Side-chain replacements in a minibinder against a glyoxalase-family protein

The site on this glyoxalase/fosfomycin resistance/dioxygenase domain-containing protein mixes aromatic rings, alanines and prolines with many glutamates. A binder must cover the nonpolar surfaces without stranding charged groups away from water or a partner. All structures and outcomes described here were computational predictions, and none was measured experimentally.

Target sequence: MDFSFIAGFGPIGTVDSTSHDFWAGALGIPFEEAAPRYFHTEEVAGARAFAIWPLDQAAEATFGTPEWPADRPVPQAWIEFDVASPEAVAPAVEELRAKGLEILVEAHEEPWGQTTSRLQSPEGLLVGVSHTPWMHEPG

Starting binder sequence: NSDAPIYLIIAKMVIFIKRVLRMGPESRRKLRPSVIKGLENAIPFLKEAAEKVKDPKIKKLIEKLIKEHGEALAKYRAAQ

In silico complex, binder last:
């Protein structure tokens, strides 16, 4: 599979203000609160987006419950890699599965138009393989 | 928390509409078909979320998003 860019990167944050106090307060990263406790910016180069994603919201997105499963490593960070097209996400997932990796979220189109899939890395990171149409230049 | 499934939808729709509103003229022309499709797809999900959400502060946020998406859609449909 060929990745076009890092679509998103950031910490899996605490449910209190501790993560925001560090990343926004101490480091000065210019976030906007895109949803309650989800802090997002596109003003820091290196990835298309940088965001603090609270653990309970990441668990909901991955497993459908706000509790991260006790038998899985708790992620400290998330990273999302975009492929060139929405139809390339499913083959990328099947390539990873053929290598013996566990897929946590199968390739699917989200209501907002992103195609997403998720797995965990050996380090415990929450990893996405995705396509985000508005981040790609046409043609 | 019965509103938790709505939070990711809200975050992604806020990010989407902000990017749409910040596009320069060249990107706006190149991405117009996908932006229109995204706006048309988003509005029904936002309306359904507004009907289901229990927290009135979150409901007001969703209603603002519906208005912003609808206004952007009208502008994109009117432009060439």
């Amino acid at each position: 599979m060929d990745f076009s860019f890092i679509a998103g990167f950031g910490p899996i944050g605490t449910v209190d203000s501790t993560s925001h106090d560090f990343w926004a307060g101490a480091l000065g990263i210019p976030f906007e609160e895109a949803a309650p406790r989800y802090f997002h910016t596109e003003e820091v180069a290196g990835a298309r987006a940088f965001a603090i994603w609270p653990l309970d919201q990441a668990a909901e997105a991955t497993f459908g419950t706000p509790e991260w499963p006790a038998d899985r490593p708790v992620p400290q960070a998330w990273i999302e890699f975009d492929v060139a097209s929405p139809e390339a996400v499913a083959p990328a997932v099947e390539e990873l599965r053929a290598k013996g990796l566990e897929i946590l979220v199968e390739a699917h189109e989200e209501p907002w138009g992103q195609t997403t899939s998720r797995l965990q890395s050996p380090e415990g990171l929450l990893v996405g393989v995705s396509h985000t149409p508005w981040m790609h230049e046409p043609g | 928390n019965s509103d938790a499934p709505i939070y990711l939808i809200i975050a992604k729709m806020v990010i989407f509409i902000k990017r749409v509103l910040r596009m320069g003229p060249e990107s706006r022309r190149k991405l117009r078909p996908s932006v229109i499709k995204g706006l048309e797809n988003a509005i029904p999900f936002l309306k359904e979320a507004a009907e289901k959400v229990k927290d009135p502060k979150i409901k007001k946020l969703i209603e603002k998003l519906i208005k912003e998406h609808g206004e952007a859609l009208a502008k994109y449909r009117a432009a060439q």

The 80-residue binder had three helices, the first supplying most of the contacts. In each round, a script made replacements in the template, the best design up to that point.

Round 1 introduced A4R, I15T and F16W in helix 1, and predicted binding was essentially unchanged. Arg4 formed a salt bridge with target Glu110, Thr15 kept isoleucine's contact with target His40 but lost Ala34, and Trp16 met target Trp134 as phenylalanine had. Gains and losses may have cancelled, and the template stayed.

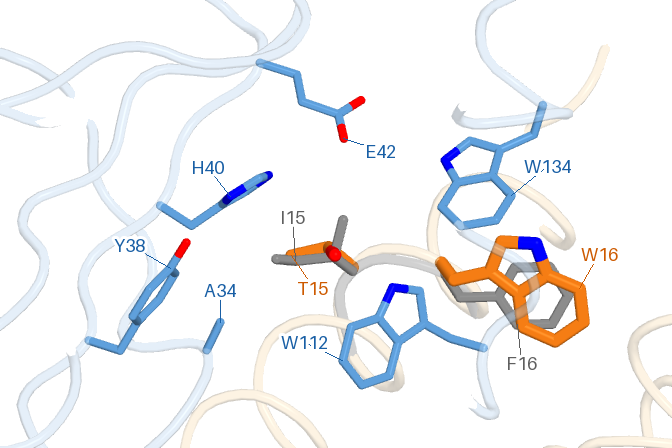
I15T and F16W near target His40 and Trp134, with old side chains gray, new ones orange and target residues blue. Throughout, dashed lines are the polar contacts of just the one model drawn; the discussion ignores those that don't recur across predictions.

Round 2 combined I15R in helix 1 with K30E and K47R in helix 2, and predicted binding was reduced. Binder Ile15 had touched target Ala34 and His40, and Lys30 target Pro138, while Lys47 had no steady partner. The variant could not be placed reliably, leaving the cause unresolved.

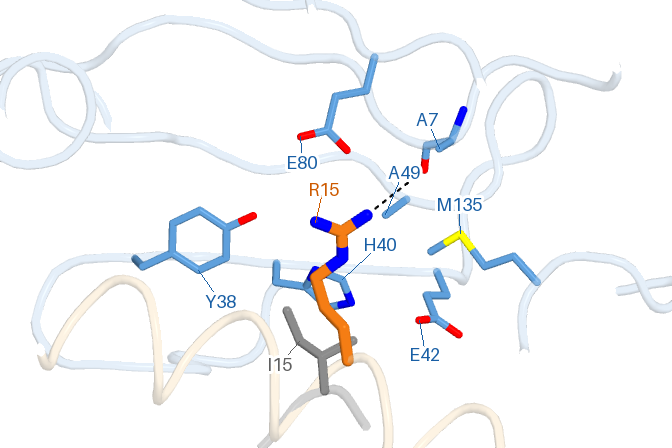
I15R among target Tyr38, His40, Glu42 and Glu80.

In round 3, F45I in helix 2 was predicted to be tolerated but was not adopted. The phenylalanine had rested against target Pro111. The variant's placement was uncertain, so whether isoleucine did likewise was unknown.

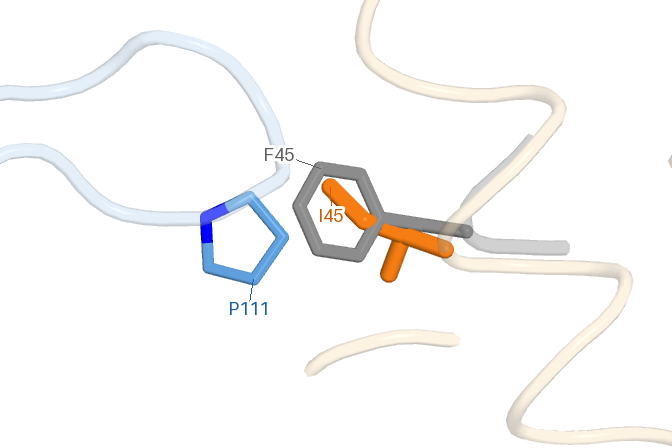
F45I beside target Pro111.

Round 4 made L8Y in helix 1, and predicted binding was greatly improved. Leucine had touched target Trp112. Tyrosine retained that contact, reached target Tyr38, Trp53, Gln57 and Ala61, and hydrogen-bonded to Arg118. Its ring probably filled an aromatic pocket while its hydroxyl found a polar partner. This design became the template.

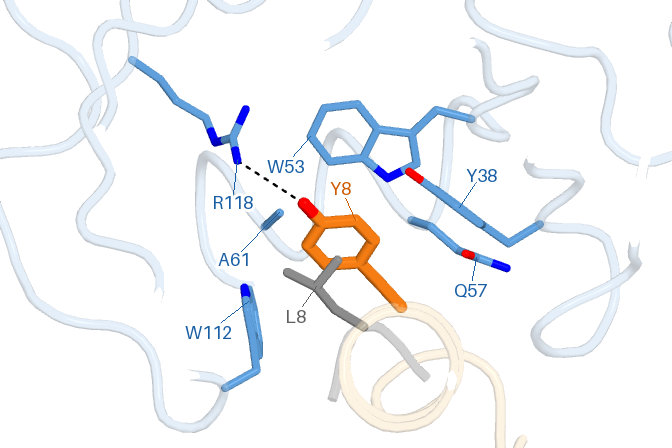
L8Y with target Tyr38, Trp53, Trp112 and Arg118.

The round 5 variant, with Y8N, K12Y and R19Y in helix 1, was predicted to bind more weakly. Asn8 hydrogen-bonded to target Trp53 and the Gln57 backbone but gave up most of tyrosine's packing. Tyr12 stayed against target Trp112 and hydrogen-bonded to Arg118, while Tyr19 exchanged a salt bridge to target Glu42 for a hydrogen bond. The new bonds apparently did not make up for the losses.

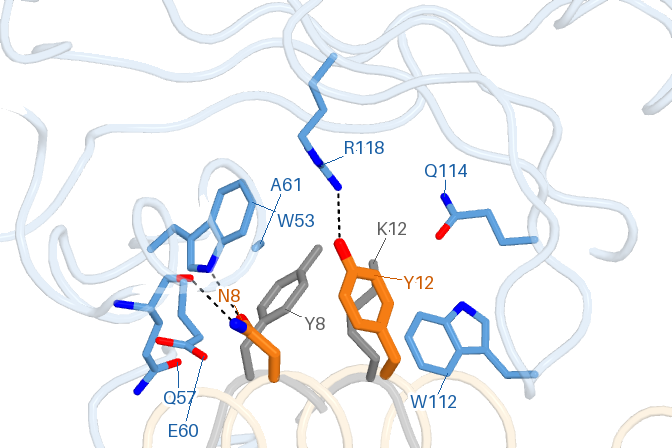
Y8N and K12Y near target Trp53, Gln57, Trp112 and Arg118.

In round 6, P5S and I15M in helix 1 and S27K in helix 2 together reduced predicted binding. Ser5 still touched target Glu60, and residue 27 remained peripheral. Met15 kept target His40 but lost Ala34. Threonine had lost that same contact in a tolerated variant, so this alone did not explain the result.

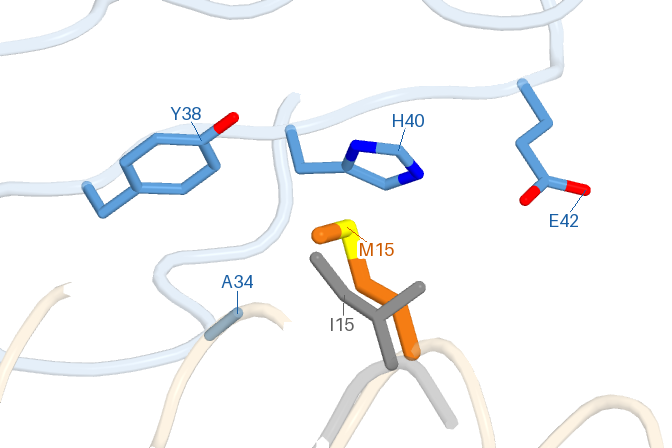
I15M near target Ala34, Tyr38 and His40.

Round 7 joined Y8N to S27L in helix 2 and K60R in helix 3, a set predicted to be damaging. Leu27 settled against target Pro138, and binder residue 60 still lacked a steady contact. Asn8 again traded broad packing and the bond to target Arg118 for hydrogen bonds to Trp53 and Gln57, a likely, though not isolated, cause.

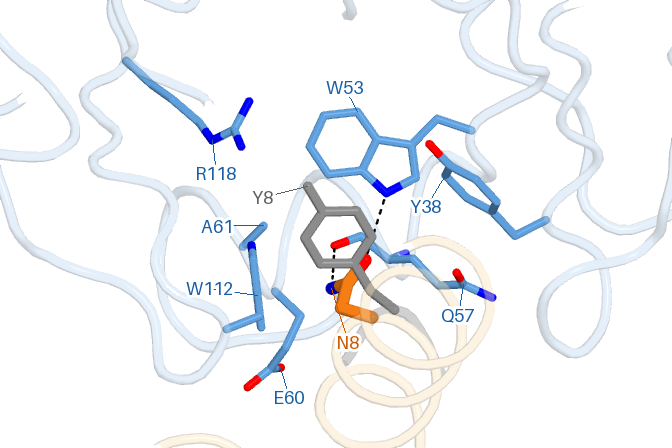
Y8N with target Trp53, Gln57 and Arg118.

Round 8 tested P5A near the start of helix 1, leaving predicted binding about unchanged. Alanine touched target Glu60 as proline had, suggesting that this contact did not need the ring. The template retained proline.

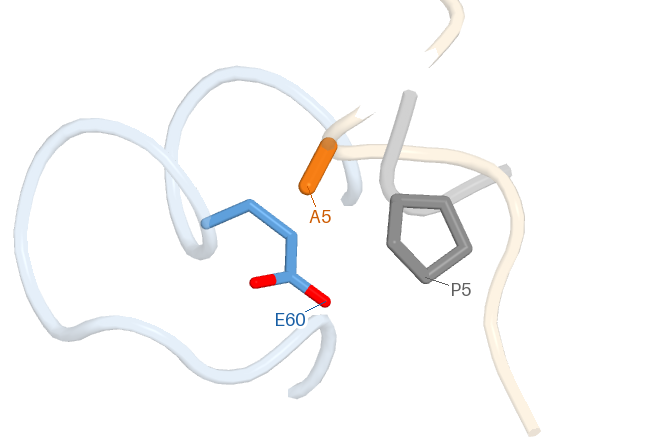
P5A beside target Glu60.

With Y8G in round 9, predicted binding was sharply reduced. Glycine only grazed target Gln57, and the aromatic contacts and the hydrogen bond to target Arg118 vanished. An empty pocket was the simplest explanation, although glycine may also have loosened the helix.

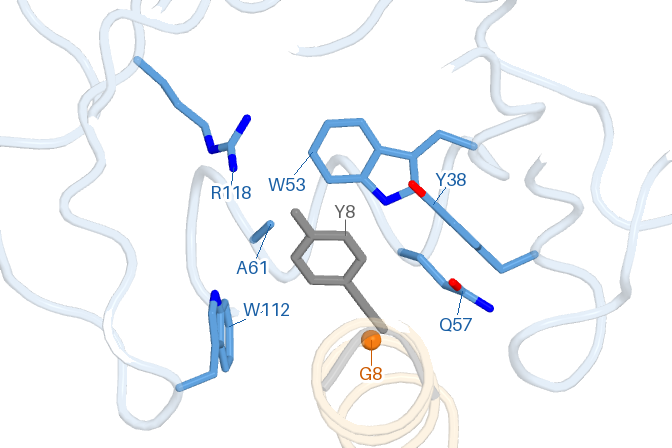
Y8G with target Tyr38, Trp53, Gln57 and Trp112.

Round 10 placed A4Q, Y7T and I15Y in helix 1, and the variant was predicted to bind far more weakly. In the template, Ala4 lay at the rim, Tyr7 covered target Pro36, and Ile15 met target Ala34 and His40. Uncovering the proline or crowding position 15 could have been responsible, but no dependable model of the complex emerged.

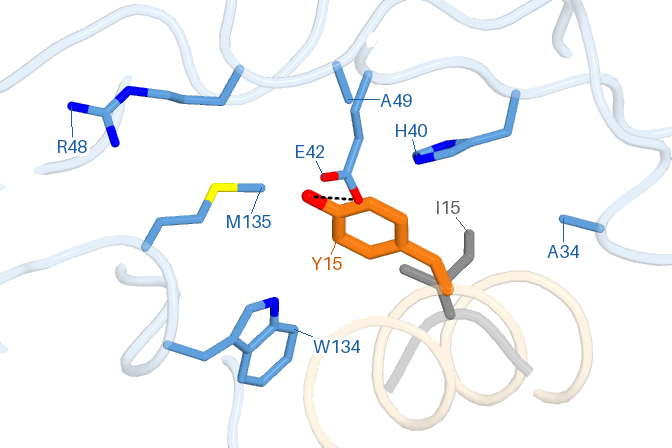
I15Y near target Ala34, His40, Glu42 and Trp134.

In round 11, I9P in helix 1 was predicted to be highly advantageous. Both residues touched target Trp112. Elsewhere, binder Arg32 gained a hydrogen bond to the target Glu137 backbone and Val35 reached target Pro133, while binder Lys30 and Leu31 lost contacts. Proline lacks an amide hydrogen and usually disrupts helices; here it may have adjusted how the binder sat, though the contacts did not explain so large a gain. The template now carried L8Y and I9P.

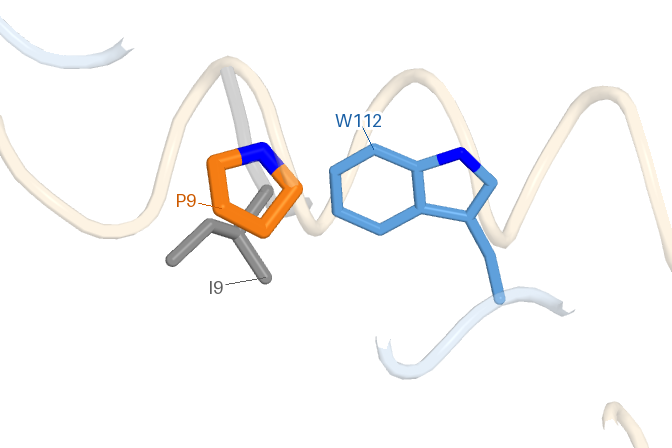
I9P beside target Trp112.

Round 12 altered helix 2 with G38A, A42S and F45V, and predicted binding was improved. Ser42 lay against target Pro111, where alanine had made a backbone hydrogen bond, and Val45 preserved phenylalanine's contact with that proline. Ala38, like glycine, only skimmed the same loop, and binder Lys30 gained a salt bridge to target Glu137. A better fit to the loop or a steadier helix was plausible, but no single replacement could be credited. All three entered the template.

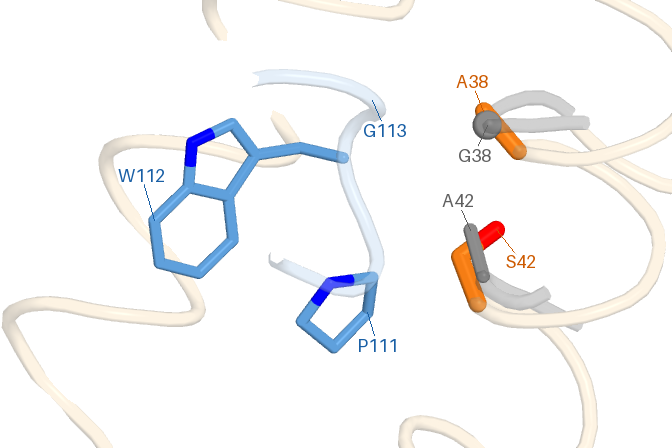
G38A and A42S along target Pro111, Trp112 and Gly113.

Round 13 brought K12Y in helix 1 together with K37R and A38G in helix 2, and was predicted to be damaging. Contacts at binder positions 37 and 38 changed little. Tyr12 kept target Trp112 and engaged target Tyr38, while binder Tyr8 lost both that tyrosine and its bond to target Arg118. The added ring may have competed for the pocket.

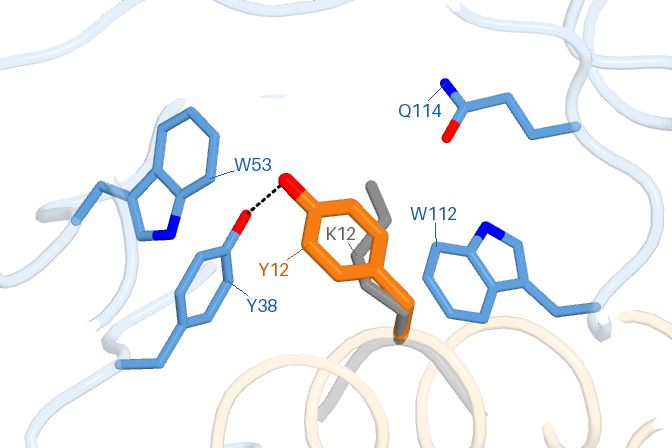
K12Y near target Tyr38, Trp53 and Trp112.

Round 14 made K37R alone, which was predicted to be tolerated and left the template as it was. Arginine preserved lysine's salt bridge with target Glu109, so either positive group appeared to serve. This pointed to K12Y or A38G as the source of the preceding loss.

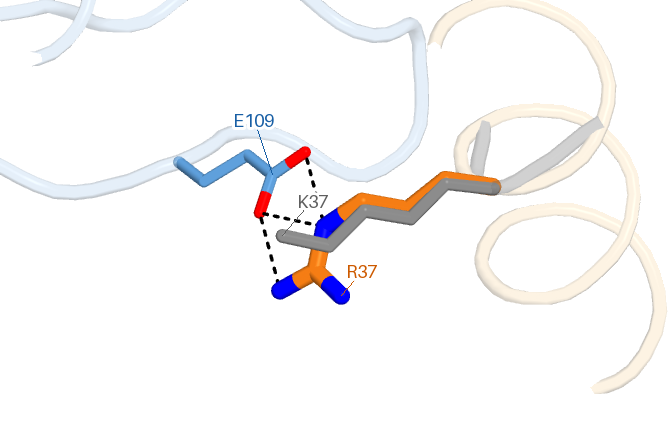
K37R beside target Glu109.

In round 15, I10E, K12Y and F16A in helix 1 greatly reduced predicted binding. Binder Ile10 had covered target Ala35, Lys12 had lain along target Trp112, and Phe16 had spanned target Trp112 and Trp134. Putting a charge on a nonpolar contact and removing a ring could both be costly, but the variant's position was too uncertain to tell.

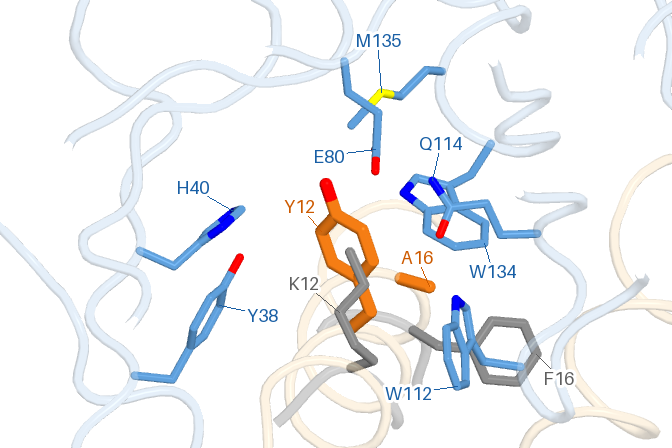
K12Y and F16A near target Tyr38, Trp112 and Trp134.

Round 16 applied Y8L, and the design was predicted to bind more weakly. Leucine reached target Tyr38 and Trp53 but not Gln57, Ala61 or Trp112, and its side chain could not hydrogen-bond to Arg118. A greasy side chain apparently satisfied only part of the pocket, and tyrosine was retained.

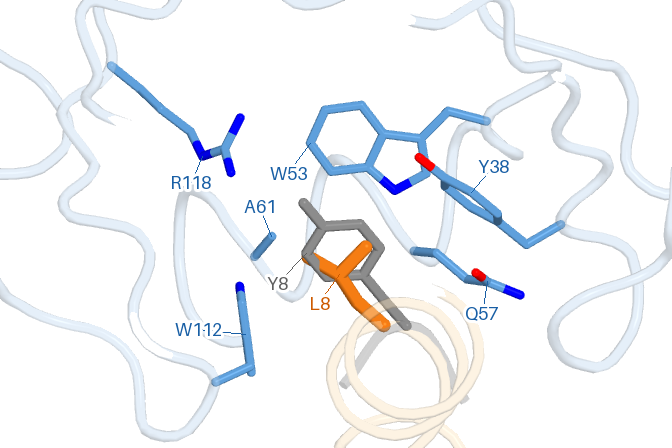
Y8L with target Tyr38, Trp53, Trp112 and Arg118.

The best design overall came from round 12 and carried L8Y, I9P, G38A, A42S and F45V. It was predicted to bind far more tightly than the starting binder, through a confidently modelled interface.

Final binder sequence: NSDAPIYYPIAKMVIFIKRVLRMGPESRRKLRPSVIKALENSIPVLKEAAEKVKDPKIKKLIEKLIKEHGEALAKYRAAQ

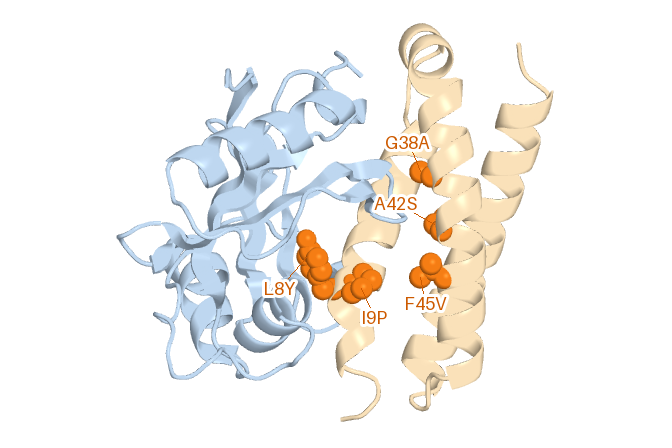
The final complex, with the target pale blue, the binder pale orange and side chains differing from the start as orange spheres.

Above all, the predictions favored tyrosine at binder position 8, with its ring among target Tyr38, Trp53 and Trp112 and a hydrogen bond to Arg118. They also favored proline at position 9 in this scaffold and, as a group, small Ala38, Ser42 and Val45 facing the target Pro111 loop. Nonpolar binder residues 10, 11, 14 and 15 covered target Ala34 and Ala35, while binder Tyr7 met target Pro36 and binder Phe16 met target Trp112 and Trp134. Binder Lys18, Arg19, Lys30 and Lys37 paired with target Glu32, Glu42, Glu137 and Glu109, respectively, although most of these supporting contacts were never tested singly.

The predictions disfavored smaller, nonaromatic residues at position 8. Tyrosine at position 12 and arginine, methionine or tyrosine at position 15 also appeared only in variants with weaker predicted binding, but always alongside other replacements, so the case for keeping lysine and a compact, branched residue there was more tentative.